Side-chain replacements in a nanobody designed against RimI

The target was the ribosomal protein S18 acetylase RimI from the Terrabacteria group, with this sequence: MTTEPNTSTGIRFAVPDDAPTAARLQVEFAVEFDSPTPSREVLTPRFRALIADASAFVLFAGAPPEPQGYAVVTLRPTVYCDGPLAVLDELYVGPGLRGAGIGTALLEHAIAEVRRRGGGEMHINVDEDDVDARRFYERQGFVNIEPGTDYRMLCYIREL

The starting binder was a nanobody (VHH): EVQLVESGGGLVQAGGSLRLSCAASGFIFRLYDVDWYRQAPGKQRVVVASITSSGNTLYSNSVKGRFTISRDNAKNTVYLQMNSLKPEDTAVYYCAAAKENPTDGTVKEYWGQGTQVTVSS

Structure prediction before any mutation:
Amino acid sequence: MTTEPNTSTGIRFAVPDDAPTAARLQVEFAVEFDSPTPSREVLTPRFRALIADASAFVLFAGAPPEPQGYAVVTLRPTVYCDGPLAVLDELYVGPGLRGAGIGTALLEHAIAEVRRRGGGEMHINVDEDDVDARRFYERQGFVNIEPGTDYRMLCYIREL
Amino acid sequence: EVQLVESGGGLVQAGGSLRLSCAASGFIFRLYDVDWYRQAPGKQRVVVASITSSGNTLYSNSVKGRFTISRDNAKNTVYLQMNSLKPEDTAVYYCAAAKENPTDGTVKEYWGQGTQVTVSS
């Protein structure tokens, strides 16, 4: 008998009316990591627009109003292949629920959906000192060394 | 008139304690989740503690074990007990109360004006 990693309905796509739930999870994520975040009132219309956008999707692990985790994926055109390039913008599993495979299930469903949309590559940005996130993504097959080289690929940012 | 009013801020030596209060009027407070935010000079606001309408709590790692959020719905008040204070806790502290509007899927928030906490070394 195979059981699902989460305790309710498995992995599902958010719809625009789920925007308040996504905003709440984003704030919970930010609280855990001492990160700045817009308020829930500000985030909610942003999530509604994102979820309605054909070039993005949101997954929940478990059903609203109380999912166990979420993922946010955006997709953009690229000149390097026929399909879109995916970015995993957020992946979060609530405290006390980790280690049950929920993060893996969210990521696997995100990858499957990207493949259905014709994408062949997914990017994620991870801070060098976030050892737990790095270990998780490396186990899932993500790399930060250009194939055939021995140096790390870097992301540079600038505030405008 | 809707109001959230923070109180209990002030100057305290490192290692000391303060208790912040967030008193609400003009809305059904027991139905709202409450977040305590703080903003240090030159920094963005962050949430340090949250309590849901049902009493579930969440803490940032920087304050876990030192801060305790609680609510008293009979008094329409949320408290933040801050123990073992450090200079890095110096900030303006804000309470925010939030509730989903089930009719249109939006979130309604009310904010306090903030109370200053200064922790000297």
């Amino acid at each position: 008998m195979t059981t699902e990693p989460n305790t309710s309905t498995g992995i599902r796509f958010a719809v625009p009316d789920d925007a308040p739930t996504a905003a709440r999870l984003q704030v919970e994520f930010a609280v855990e990591f001492d990160s700045p975040t817009p308020s829930r009132e500000v985030l909610t219309p942003r999530f509604r627009a994102l979820i309605a956008d054909a070039s993005a999707f949101v997954l929940f692990a478990g059903a609203p109003p109380e999912p166990q985790g979420y993922a946010v994926v955006t997709l953009r055109p690229t000149v390097y292949c026929d399909g879109p390039l995916a970015v995993l913008d957020e992946l979060y599993v609530g405290p006390g629920l980790r280690g049950a495979g929920i993060g893996t299930a969210l990521l696997e469903h995100a990858i499957a959906e990207v493949r259905r949309r014709g994408g062949g590559e997914m990017h994620i940005n991870v801070d060098e000192d976030d050892v737990d996130a790095r270990r998780f993504y490396e186990r899932q097959g993500f790399v930060n060394i250009e194939p055939g080289t021995d140096y790390r690929m870097l992301c540079y940012i600038r505030e405008l | 008139e809707v109001q959230l009013v923070e109180s209990g801020g002030g100057l305290v030596q490192a290692g000391g304690s303060l208790r912040l209060s967030c008193a609400a009027s003009g809305f059904i407070f027991r139905l709202y989740d409450v977040d305590w935010y703080r903003q240090a000079p030159g920094k963005q606001r962050v949430v340090v503690a949250s309590i849901t309408s049902s009493g579930n709590t969440l803490y940032s790692n920087s304050v876990k074990g030192r801060f305790t959020i609680s609510r008293d719905n009979a008094k329409n008040t949320v408290y933040l007990q801050m123990n073992s204070l450090k200079p890095e806790d110096t900030a303006v502290y804000y309470c925010a109360a939030a509730k989903e509007n089930p009719t249109d899927g939006t979130v309604k928030e009310y904010w306090g004006q903030g109370t200053q906490v200064t922790v000297s070394s």

Residues are numbered sequentially along each chain, not by an antibody scheme. All structures and binding effects came from computation, and none was measured.

The site on the target comprised helical surfaces and the loop from Asp34 to Ser39. Binder Asp33, in CDR1, formed a salt bridge with target Arg40, while CDR3 met target Pro20, Ser39, Arg40, Glu41, Thr44 and Arg48. Binder Leu58, in CDR2, rested against target Glu28 and Val31, and the framework engaged target Val31, Glu32, Asp34 and Pro36. Each trial made one replacement in the incumbent, the best design so far, and was judged against it.

Trial 1. Predicted binding after the replacement of Lys108 by His, in CDR3, deteriorated sharply. The lysine had only grazed target Glu41, and the variant could not be placed reliably on the target. Losing a positive charge near that acid may have mattered, but so light a contact did not explain so large a loss.

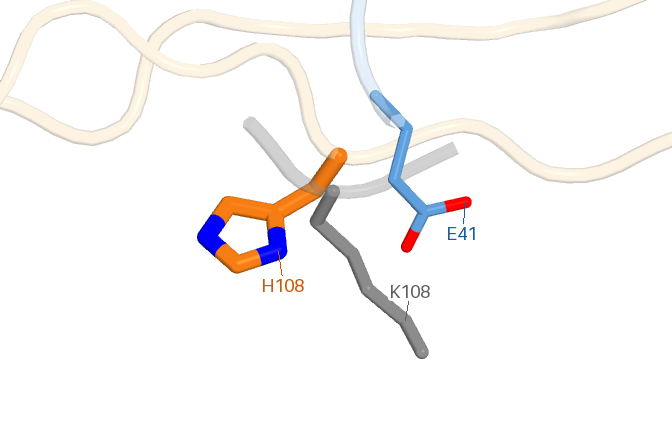
Lys108 to His is overlaid on the incumbent's pose near target Glu41, with the old side chain gray, the new one orange and the target blue. In every panel, a dashed line is a polar contact in that particular model; only those that persist from model to model count as bonds in the text.

Trial 2. For Glu100 to Asp, in CDR3, the model expected binding to fall. The glutamate had lain against target Pro20, whereas the variant had no dependable binding arrangement. Aspartate keeps the charge but is one methylene shorter, which suggested that reach mattered here. The starting design remained the incumbent.

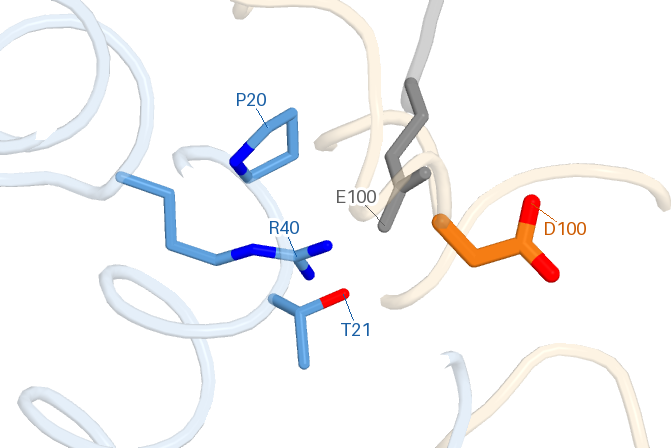
Glu100 to Asp is overlaid on the incumbent's pose beside target Pro20, Thr21 and Arg40.

Trial 3. Asp35 to Tyr, in CDR1, was by prediction a large gain for binding. The aspartate had scarcely reached target Arg40. Tyrosine packed against target Val27 and Arg40 and hydrogen-bonded to the arginine. Its ring probably filled space left open by the short acid while still offering a polar partner at its tip. This variant became the incumbent.

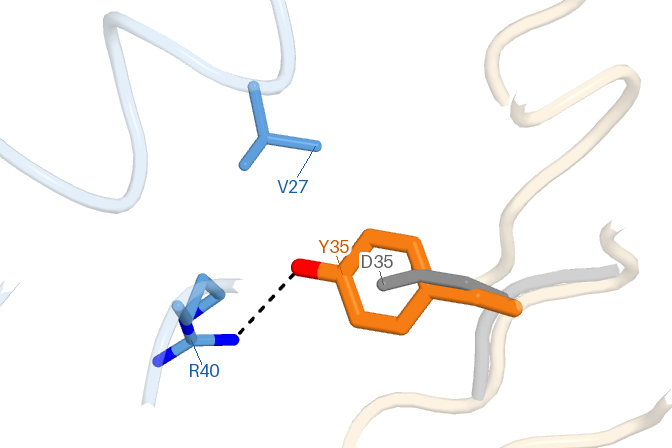
Asp35 to Tyr is shown with target Val27 and Arg40.

Trial 4. Repeating Glu100 to Asp, now with Tyr35 present, was predicted to leave the nanobody a much weaker binder. The glutamate had again rested on target Pro20, and again the shorter acid yielded no trustworthy complex. The improved CDR1 contact apparently could not compensate, and Glu100 stayed.

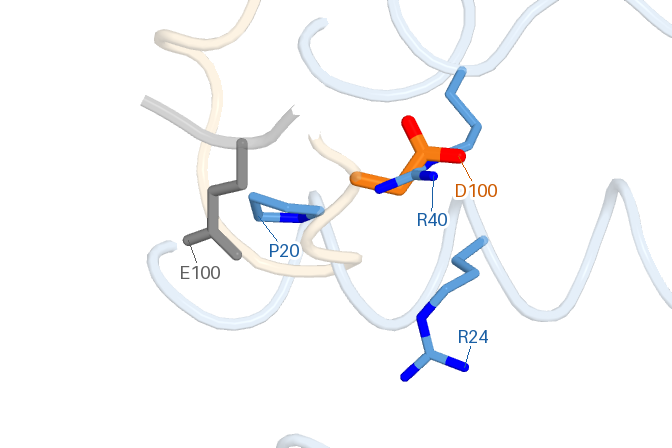
Glu100 to Asp is superimposed on the incumbent's pose with target Pro20, Arg24 and Arg40.

Trial 5. Computed binding after the replacement of Thr52 by Ser, in CDR2, improved. Neither residue touched the target consistently, so the contacts did not explain the gain. Removing the methyl group may have influenced the shape of the loop. Ser52 was carried forward with Tyr35.

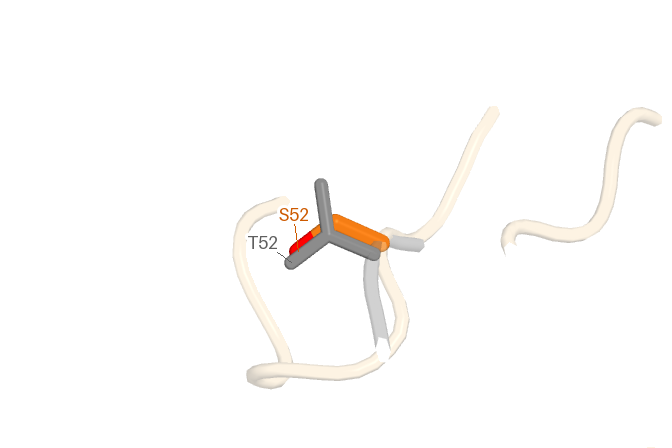
Thr52 to Ser is shown with no target residue close enough to be drawn.

Trial 6. For Glu109 to Gln, in CDR3, the model expected binding to fall steeply. The glutamate had hydrogen-bonded to target Ser39 and to the backbone of Arg40 and Glu41, despite lying near the like charge of Glu41. Glutamine would remove that repulsion, yet its complex was uncertain. The carboxylate's strength as a hydrogen-bond acceptor probably outweighed the electrostatic cost, and Glu109 was retained.

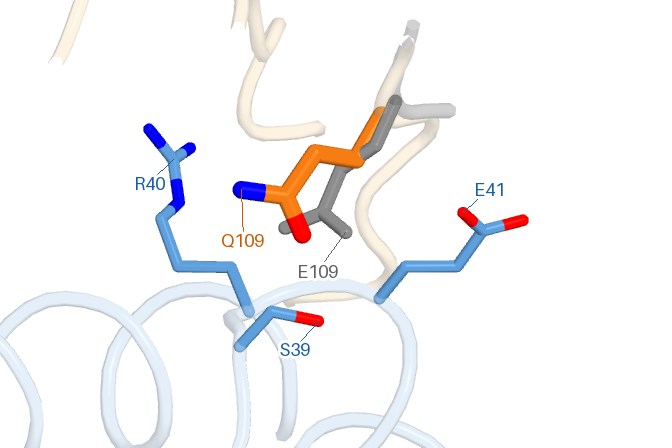
Glu109 to Gln is overlaid on the incumbent's pose beside target Ser39, Arg40 and Glu41.

Trial 7. As modelled, Tyr35 to Phe was a heavy loss for binding and was not kept. Phenylalanine preserved the ring that had lain against target Val27 and Arg40 but lacked the hydroxyl for bonding to the arginine. No reliable complex emerged, suggesting that the ring alone was insufficient.

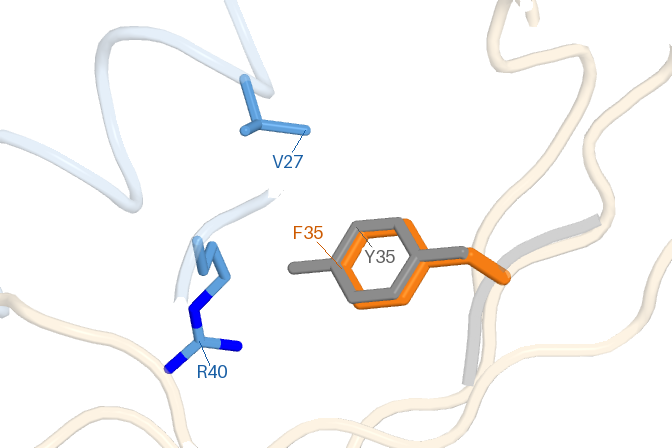
Tyr35 to Phe is superimposed on the incumbent's pose with target Val27 and Arg40.

Trial 8. Changing Glu100 to Val was expected to leave a far weaker binder, so the incumbent stood. A nonpolar residue might seem suited to target Pro20, where the glutamate had packed, but this variant could not be positioned with confidence. Valine and aspartate are both shorter than glutamate, consistent with a need for reach, although charge may also have contributed.

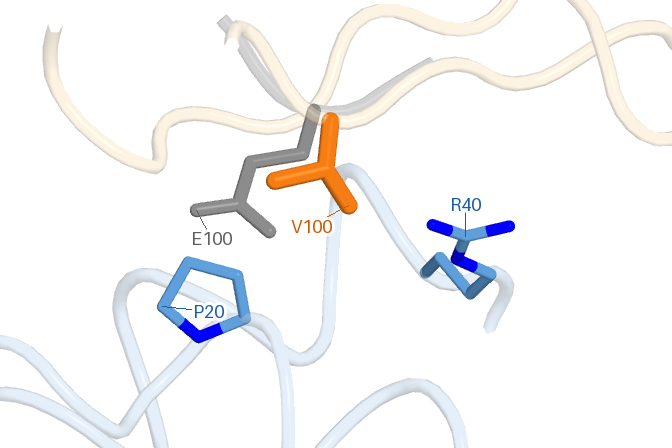
Glu100 to Val is overlaid on the incumbent's pose near target Pro20 and Arg40.

Trial 9. Predicted binding after the replacement of Tyr59 by Leu, in CDR2, remained comparable. Tyrosine had brushed target Val31 and Glu32. Leucine brushed only Val31, while binder Val47 gained a contact with target Ala30. The position appeared peripheral to recognition, and the incumbent kept Tyr59.

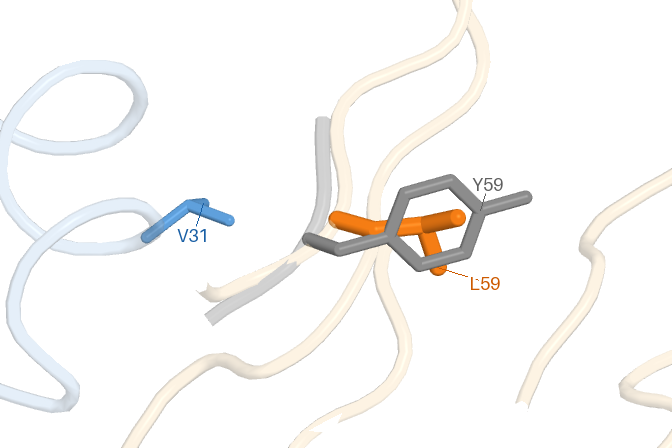
Tyr59 to Leu is shown with target Val31.

Trial 10. For Tyr35 to Ile, the model expected binding to fall greatly. Isoleucine had neither the flat ring that had met target Val27 and Arg40 nor a group able to hydrogen-bond to the arginine, and its placement was unresolved. Taken with aspartate and phenylalanine, it suggested that this position needed ring and hydroxyl together. Tyr35 stayed.

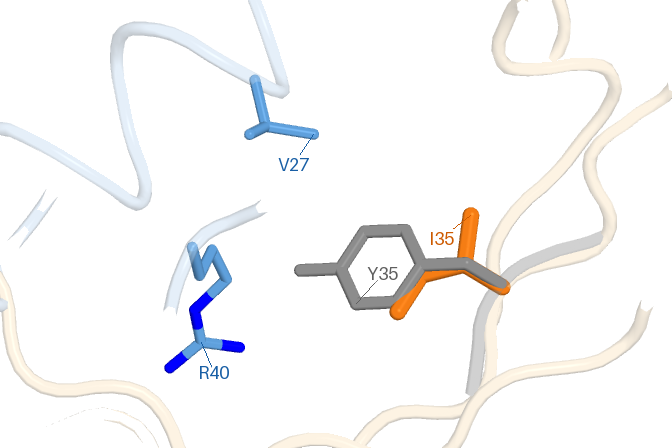
Tyr35 to Ile is overlaid on the incumbent's pose beside target Val27 and Arg40.

Trial 11. Leu58 to His, in CDR2, amounted to a large predicted loss for binding. In the incumbent, leucine packed against target Glu28, while the variant gave no dependable structure of the complex. The rigid, polar imidazole was probably a poor substitute for an aliphatic surface, and Leu58 was retained.

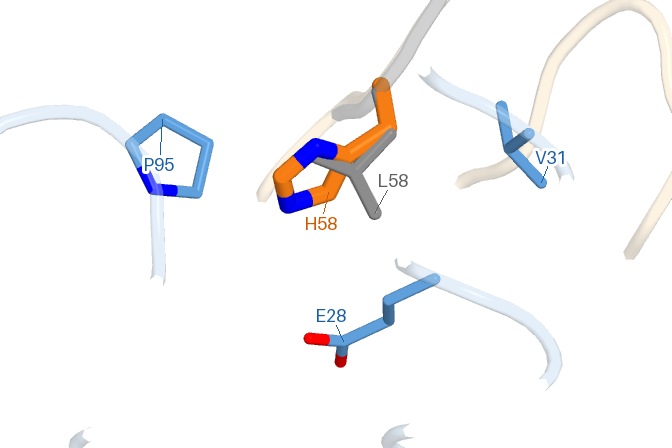
Leu58 to His is superimposed on the incumbent's pose with target Glu28, Val31 and Pro95.

Trial 12. Changing Gly105 to Tyr, in CDR3, was predicted to make the nanobody a stronger binder. Glycine had offered only a hydrogen bond from its backbone to target Arg48. Tyrosine preserved that bond and settled against target Asp17 and Pro20, so the gain plausibly came from covering more helical surface. Tyr105 joined Tyr35 and Ser52 in the incumbent.

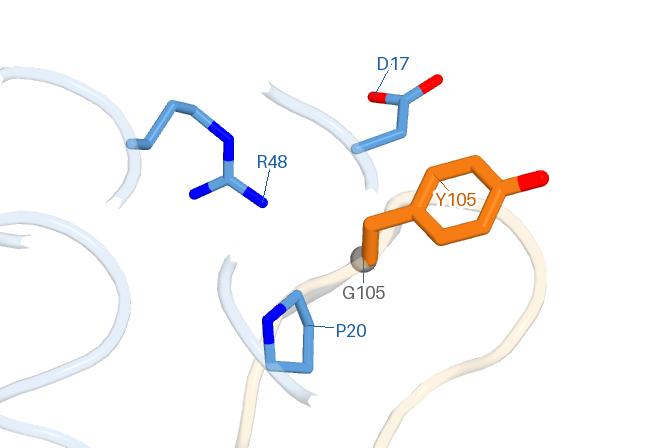
Gly105 to Tyr is shown with target Asp17, Pro20 and Arg48.

Trial 13. Computed binding after the replacement of Asn56 by Arg, in CDR2, stayed about level. Asparagine had made no lasting contact with the target. Arginine formed a salt bridge with target Glu66 but also approached the positive charge of target Arg24, and the two effects may have cancelled. The replacement was not adopted.

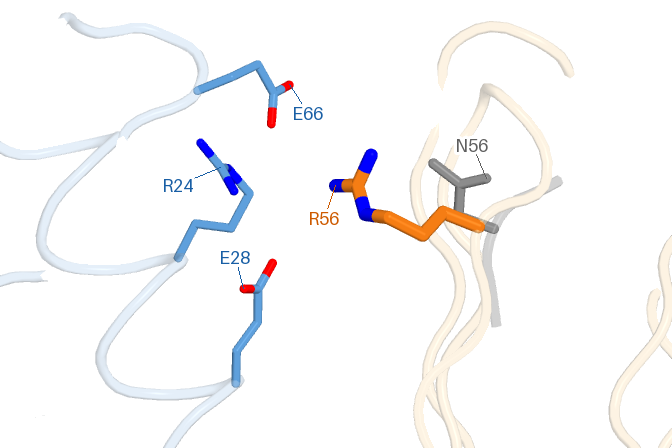
Asn56 to Arg is shown with target Arg24, Glu28 and Glu66.

Trial 14. For Leu58 to Lys, the model expected binding to drop sharply. Lysine might have paired with target Glu28, on which the leucine rested, but no convincing complex resulted. As with histidine, the likely reading was that nonpolar packing suited this position even beside an acid. Leu58 stayed.

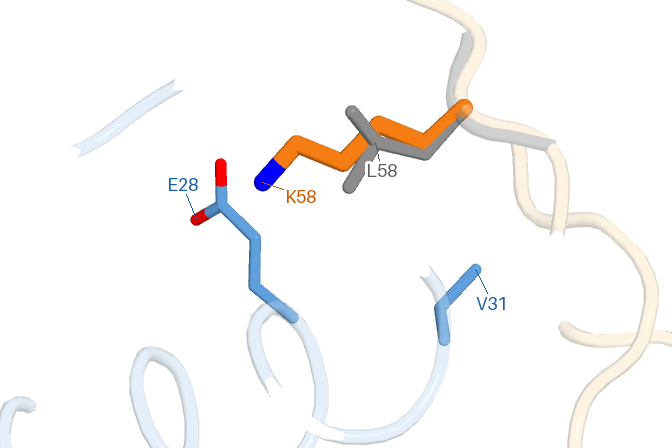
Leu58 to Lys is overlaid on the incumbent's pose near target Glu28 and Val31.

Trial 15. By prediction, Ala98 to Leu, in CDR3, was a severe loss for binding and was set aside. Alanine had sat against target Arg40, and the variant's binding mode was uncertain. The larger side chain probably crowded an arginine that also engaged binder Asp33, Tyr35 and Val107.

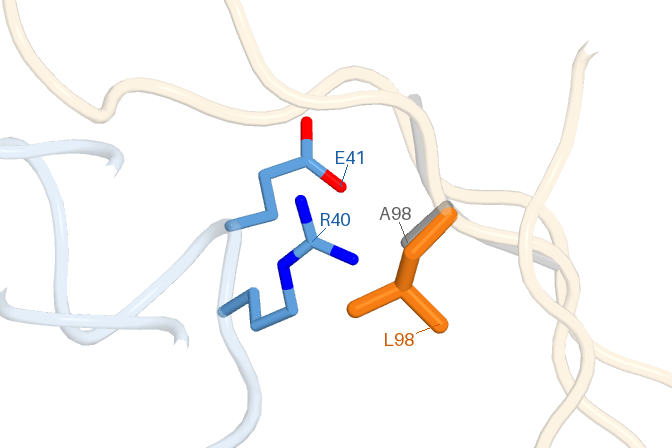
Ala98 to Leu is superimposed on the incumbent's pose with target Arg40 and Glu41.

The best design of the series combined Asp35 to Tyr, Thr52 to Ser and Gly105 to Tyr. It ranked far above the start in predicted binding, and its interface was modelled with confidence.

Its sequence was: EVQLVESGGGLVQAGGSLRLSCAASGFIFRLYDVYWYRQAPGKQRVVVASISSSGNTLYSNSVKGRFTISRDNAKNTVYLQMNSLKPEDTAVYYCAAAKENPTDYTVKEYWGQGTQVTVSS

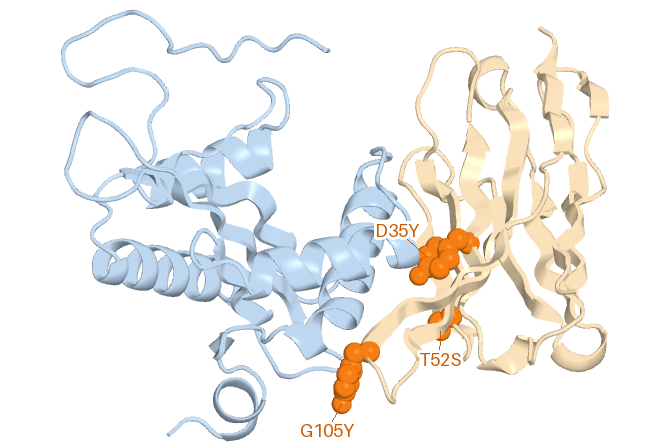
The whole final complex is shown with the target pale blue, the binder pale orange and the side chains that differ from the start as orange spheres.

The predictions favored a binder that surrounded target Arg40 with an acid at position 33, a tyrosine at 35, a small side chain at 98 and a glutamate at 109 bonding to the target's backbone. They also favored the reach of binder Glu100 and the ring of Tyr105 at target Pro20, aliphatic Leu58 against target Glu28 and, for no evident reason, serine at 52. Binder Val107 and framework residues Gln44, Val46, Val47, Ser60, Asn61 and Ser62 completed the interface, although these, like Asp33, were never varied. The binder changes to avoid were removing the hydroxyl at 35, shortening 100, neutralizing 109, adding bulk at 98, making 58 polar and putting histidine in place of Lys108.